The target is a bacterial carboxymuconolactone decarboxylase family protein.

Target sequence: MSLDAVKLGKDILAALSGSLTEKWPDVKDYGEAEAKKLAQTLVMIATLKATGKINKEQAELHLEMQKNATRMVLMTIEGLGVLSAEAAINSALSAVKDNVNTEIGFTLL

Starting minibinder sequence: MKKKIIKKNLKFYEDFLKQLEKAIKSLKSGPDSDPDTRTIVKEYSKMAKEARKEIKKYEKKAKK

The two are predicted to dock like this:
Amino acid sequence: MSLDAVKLGKDILAALSGSLTEKWPDVKDYGEAEAKKLAQTLVMIATLKATGKINKEQAELHLEMQKNATRMVLMTIEGLGVLSAEAAINSALSAVKDNVNTEIGFTLL
Amino acid sequence: MKKKIIKKNLKFYEDFLKQLEKAIKSLKSGPDSDPDTRTIVKEYSKMAKEARKEIKKYEKKAKK
């Protein structure tokens, strides 16, 4: 497996902090934990897809569930609404899009 | 906090909980007690627990 959860987590975190620059001091600890969870979910999806345990639709479902869980955490920050949290998460995942899609073998991100 | 924002956030949590409950039910109704399926159910159940907690918080806010 060429996906590395630690590197993915670092890349996602960097992009997330850049998307939430003004709010970052308020979300830093949450953002670090959530970037790690997103990365771990991507590695899990890659593993289960590669071993035939899930199909594309199930992979998309697992990602959607983790993205929503992360939105739920980010929404605890005053002034960060539902749409802003979603946009920040999607922007952060864009930073690892090519690496993830290539490794998984289909467009997940 | 304005009622429109509280209502929008509450709707998000409620929709997410419905998605989670549907997914959990579907995974449990399969013939398979596969360890990976059990792990996924466990994670979705944890997410559902957090969503219920947030719903309770936002329901209290909506009463103010």

All structures and binding effects described here come from computational prediction, not from laboratory measurement.

## Mutant 1: D34L/E50M

The binder swaps D34L/E50M are predicted to diminish binding. In a binder loop, L34 rests against the target's K53, which the aspartate only grazed. On the binder's second helix, M50 keeps the glutamate's contact with target M72 and adds V73, while binder E54 loses touch with M72. The added nonpolar contacts do not explain the loss, and the starting design remains the baseline.

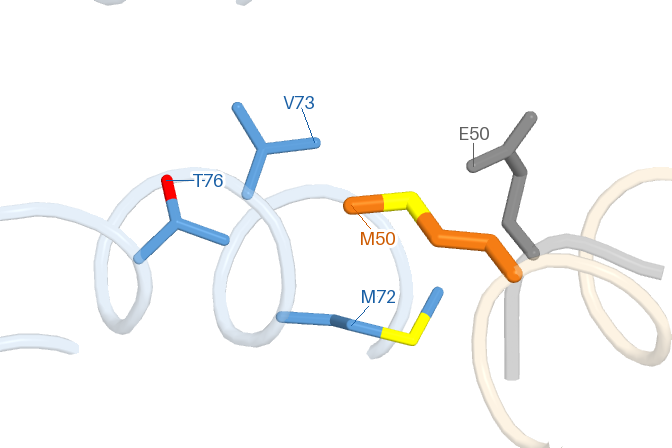
E50M beside target M72, V73 and T76, with the old side chain in gray, the new one in orange and target residues in blue. Here and below, any dashes link polar atoms that lie close in one sampled model; the description keeps to bonds found in a majority of the models.

## Mutant 2: Y44L/A51V

Y44L/A51V, both on the second helix, brings a large predicted loss. Binder Y44 hydrogen-bonds to target H62 and lies against M65; leucine keeps only the M65 contact. V51, like the alanine before it, hardly reaches target M72. The binder picks up contacts with target L48, K53 and L61, but its E50 and E54 leave M72 and its Y13 leaves M75. The missing hydrogen bond is a plausible cause, though the valine may contribute.

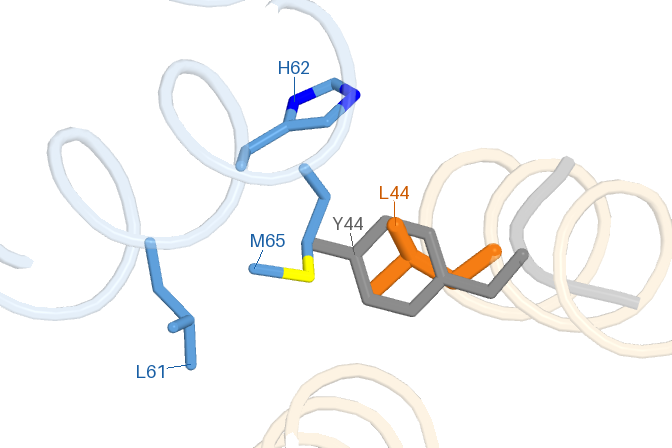
Y44L with target L61, H62 and M65.

## Mutant 3: Y44D/E54Q

With Y44D/E54Q, the modelled interaction gets much weaker. Binder D44 still touches target M65 but makes no bond to H62, and Q54 gives up the glutamate's contact with target M72. Binder M47 also slips off target M65 and Q66. Neither leucine nor aspartate reproduces what tyrosine does here, which suggests that the site needs both the reach of the ring and its hydroxyl.

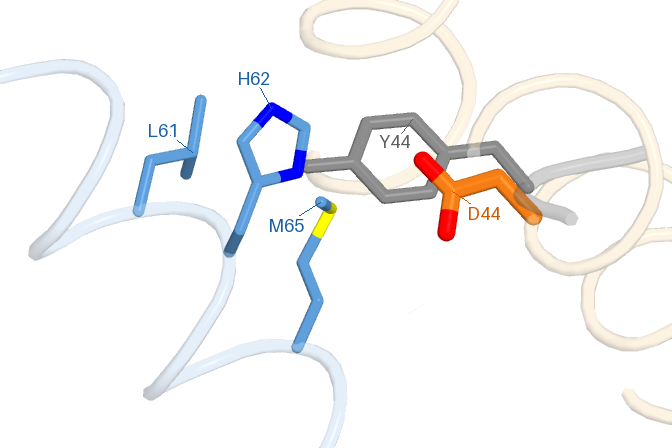
Y44D with target L61, H62 and M65.

## Mutant 4: N9Y/F16V

N9Y/F16V, on the binder's first helix, is predicted to diminish binding sharply. In the baseline, binder N9 touches target M75, while F16 lies across target M65, N68, A69 and M72. The mutant cannot be placed reliably on the target, so its contacts are unknown. Valine is probably too small to cover the patch under the phenyl ring, although a bulky tyrosine at position 9 could also interfere.

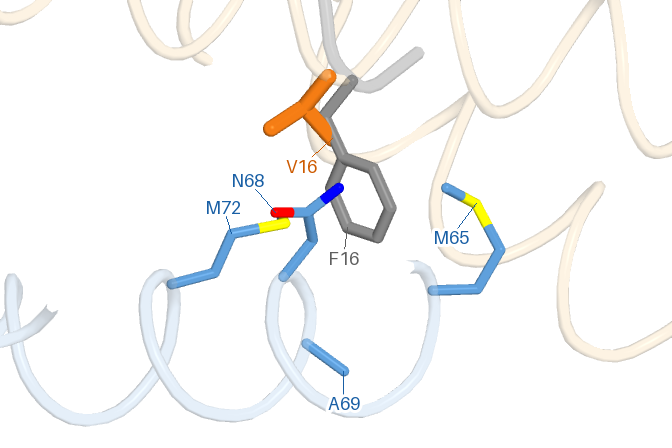
F16V with target M65, N68, A69 and M72.

## Mutant 5: Q19K/I40T

Predicted binding is essentially unchanged by Q19K/I40T. Binder Q19, on the first helix, touches target M65 and hydrogen-bonds to N68; lysine trades these for a salt bridge with target E64. On the second helix, T40 keeps the isoleucine's contact with target H62. One polar interaction may be standing in for another, and the baseline stays as it is.

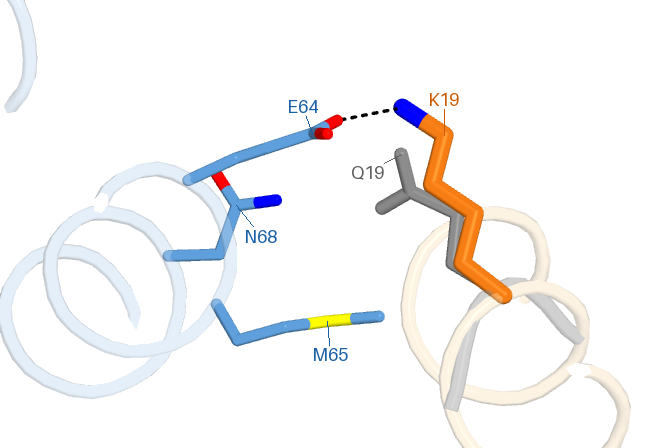
Q19K with target E64, M65 and N68.

## Mutant 6: L20M/D36E

A large predicted loss follows L20M/D36E. In the baseline, binder L20 on the first helix sits against target M65, and D36 on the second touches target L48 and forms a salt bridge with K53. The mutant yields no dependable binding arrangement. Both swaps preserve the general chemistry while lengthening the side chain, so shape may matter at one or both sites.

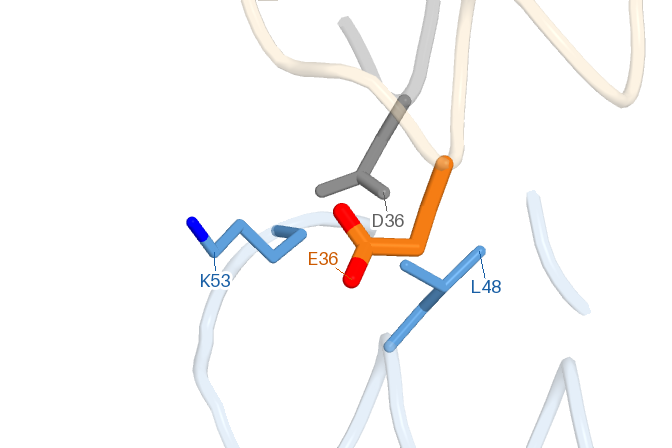
D36E with target L48 and K53.

## Mutant 7: L20S

L20S alone makes the modelled interaction much weaker. The binder's leucine nestles against target M65, whereas the small, polar serine scarcely reaches it. Added contact between binder Y44 and target H62 does not compensate. This swap isolates the importance of L20, which probably supplies a well-fitted hydrophobic surface for the methionine and may also steady the binder's own helices.

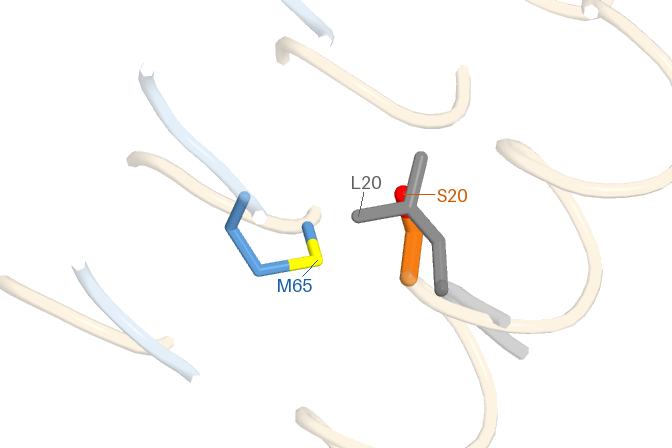
L20S with target M65.

## Mutant 8: D36N/E50F

D36N/E50F leaves predicted binding about level, and neither swap is kept. Binder N36 retains the contact with target L48 but loses the salt bridge to K53. F50 extends the glutamate's contact with target M72 to V73 and T76. Binder Y13 gains a hydrogen bond to the target M72 backbone and M47 also reaches that residue, while E54 lets go of it. Either the salt bridge is dispensable or the new contacts offset its removal.

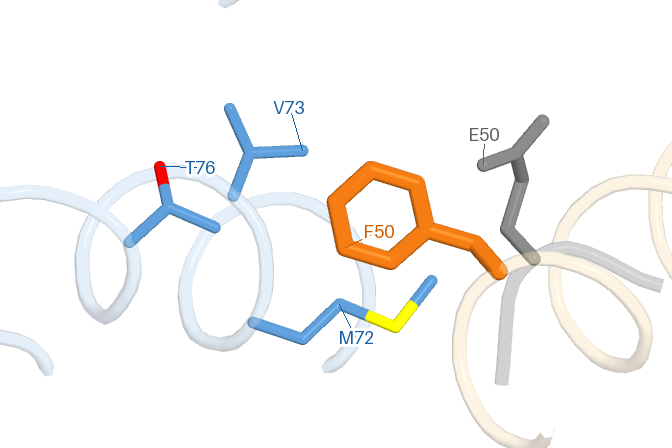
E50F with target M72, V73 and T76.

## Mutant 9: I5E/Y13F

I5E/Y13F, on the first helix, is predicted to boost binding and becomes the baseline. Neither isoleucine nor glutamate at binder position 5 holds a lasting contact with the target here. F13 lies against target M72 and M75, just as the tyrosine did. A ring without a hydroxyl may suit these nonpolar methionines better, and glutamate may suit an exposed position, but the contacts do not show which swap helps.

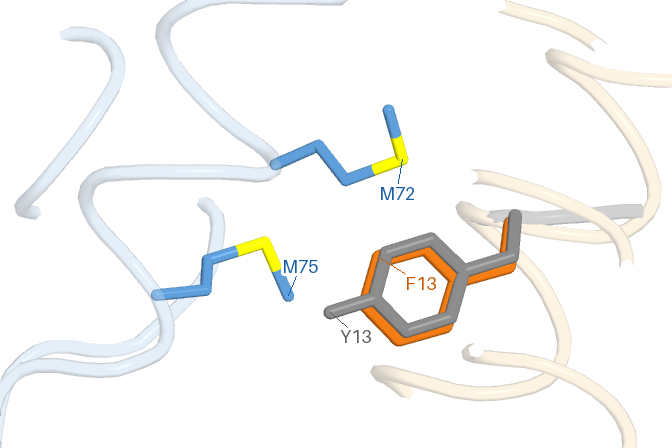
Y13F with target M72 and M75.

## Mutant 10: F13Y/F16N

The modelled interaction weakens greatly with F13Y/F16N. The baseline's F13 covers target M72 and M75, and its F16 spans target M65, N68, A69 and M72; the mutant has no trustworthy placement. Since the starting design engages the target with Y13, suspicion falls mainly on F16N, which puts a small polar amide over a largely hydrophobic patch.

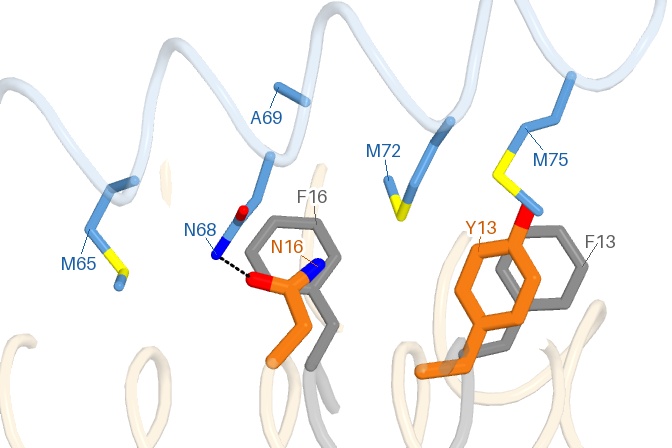
F16N and F13Y with target M65, N68, A69, M72 and M75.

## Mutant 11: E50D/E54N

E50D/E54N gives a predicted gain, and both swaps join the baseline. On the second helix, D50 maintains the contact with target M72, while N54 only brushes that residue where the glutamate leaned on it. No new contact accounts for the improvement. Shorter side chains and one fewer negative charge may sit more comfortably beside the methionine.

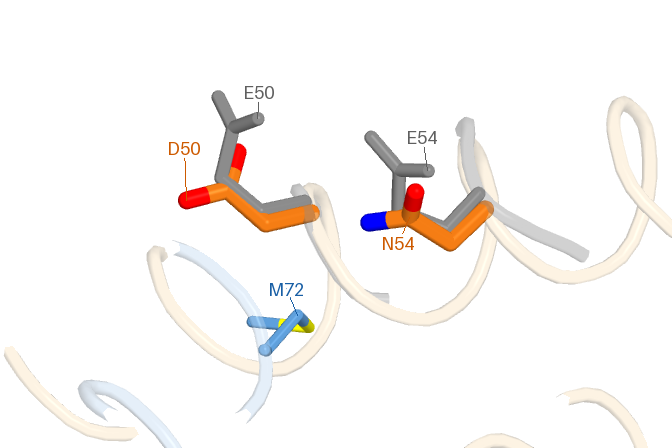
E50D and E54N with target M72.

## Mutant 12: N9K

N9K is predicted to boost binding and is carried forward. The binder's asparagine touched only target M75. Lysine keeps that contact, reaches G81 in a target loop, and hydrogen-bonds to the backbone of target M75 and L80. Its length and terminal amine are well suited to reaching exposed carbonyl oxygens. Binder E5 now engages too, touching target G81 and hydrogen-bonding to the V82 backbone. The gain belongs to this single swap and probably reflects a better anchored first helix.

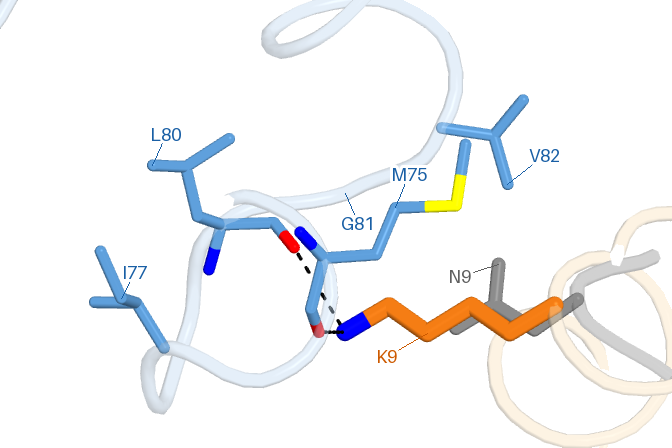
N9K with target M75, I77, L80, G81 and V82.

## Mutant 13: E5F/Q19I

E5F/Q19I results in a predicted loss. Binder F5 makes no sustained target contact, forfeiting the glutamate's hold on target G81 and V82. I19 still touches target M65 but cannot form the hydrogen bonds that Q19 makes to E64 and N68 in this baseline. Both swaps replace hydrogen-bonding groups with hydrophobic ones, so either could be responsible.

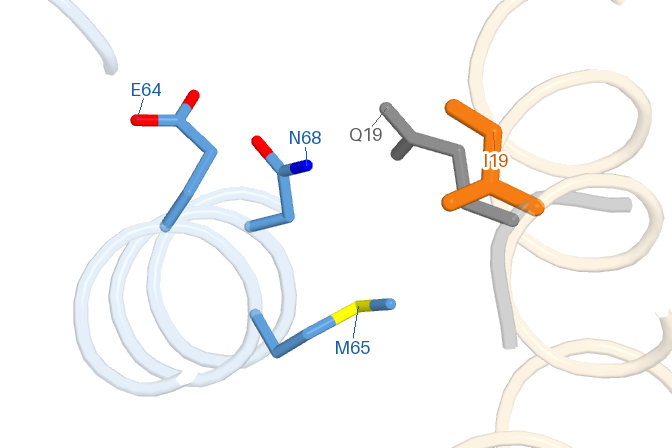
Q19I with target E64, M65 and N68.

## Mutant 14: K2S/Y58F

K2S/Y58F makes little difference to the modelled interaction and is not retained. Binder position 2, in the N-terminal loop, stays clear of the target with either residue. On the second helix, Y58 hydrogen-bonds to the target M75 backbone, whereas F58 rests against target T76. That hydrogen bond appears replaceable by nonpolar contact.

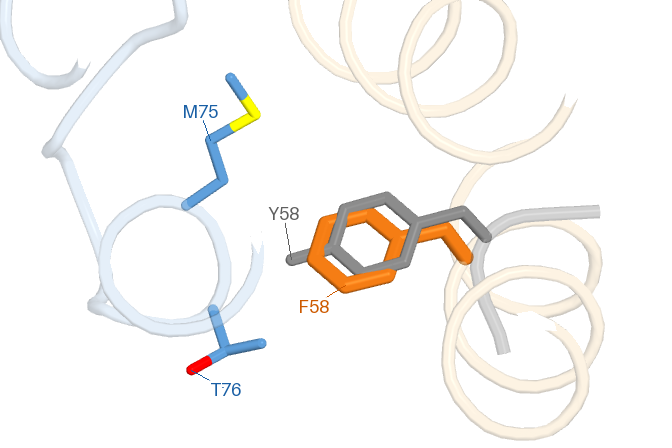
Y58F with target M75 and T76.

## Mutant 15: F16N/Y44A

F16N/Y44A is predicted to diminish binding severely, and the model cannot settle the mutant on the target. The swaps remove the binder ring spanning target M65, N68, A69 and M72, along with the tyrosine that touches M65 and bonds to H62. Their effects cannot be separated, but every mutant altering either position shows a large predicted loss.

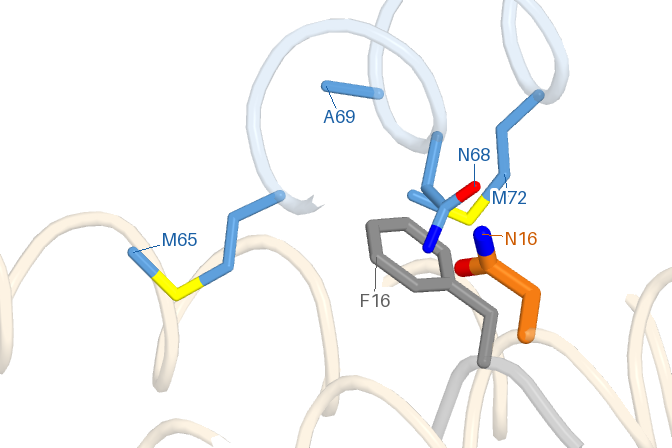
F16N with target M65, N68, A69 and M72.

## Mutant 16: F12A/A51W

The modelled interaction gets weaker with F12A/A51W. On the first helix, F12 covers target N68, R71, M72 and M75, while alanine reaches only M72. On the second, W51 turns a glancing contact with target M72 into a broad one including V73 and T76. Binder F16 and M47 both lose target M65, and E5 loses G81. The tryptophan may fail to make up for the missing ring, or may itself displace the binder.

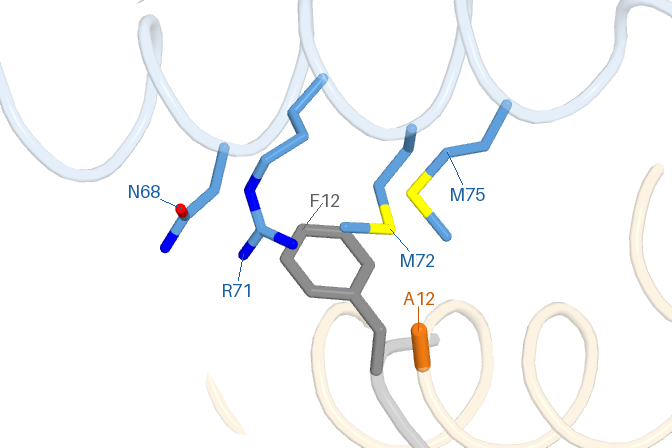
F12A with target N68, R71, M72 and M75.

## The overall best design

Mutant 12 is the best design, carrying I5E/N9K/Y13F/E50D/E54N. It has a confidently modelled interface and a large predicted gain over the start.

Final sequence: MKKKEIKKKLKFFEDFLKQLEKAIKSLKSGPDSDPDTRTIVKEYSKMAKDARKNIKKYEKKAKK

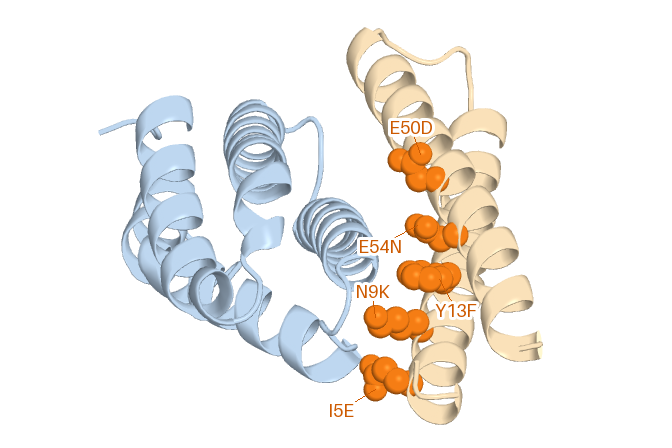
The whole final complex, with the target in pale blue, the binder in pale orange and side chains that differ from the start as orange spheres.

## What this target wants from a binder

The predictions favor hydrophobic cover for the target's helical methionines M65, M72 and M75. The binder supplies it through aromatic rings at F12, F13 and F16, leucine at position 20, and M47 against target M65, Q66 and A69. Tyrosine is favored at binder position 44, where it touches target M65 and hydrogen-bonds to H62.

Around this core, the predictions favor polar partners: binder K9 and E5 for the target backbone at M75 and from L80 to V82, and glutamine or perhaps lysine at position 19 near target E64 and N68. Short polar residues are preferred as a pair at binder positions 50 and 54. Binder D36 and I40 meet the target around L48, K53 and H62, and these positions, like Y58, accept some substitution.

The main things to avoid are shrinking binder F12, F16, L20 or Y44, and trading the hydrogen-bonding pair E5 and Q19 for hydrophobic residues. Extra hydrophobic bulk at binder positions 50 or 51 reaches more of the target, but no mutant carrying it shows a predicted gain.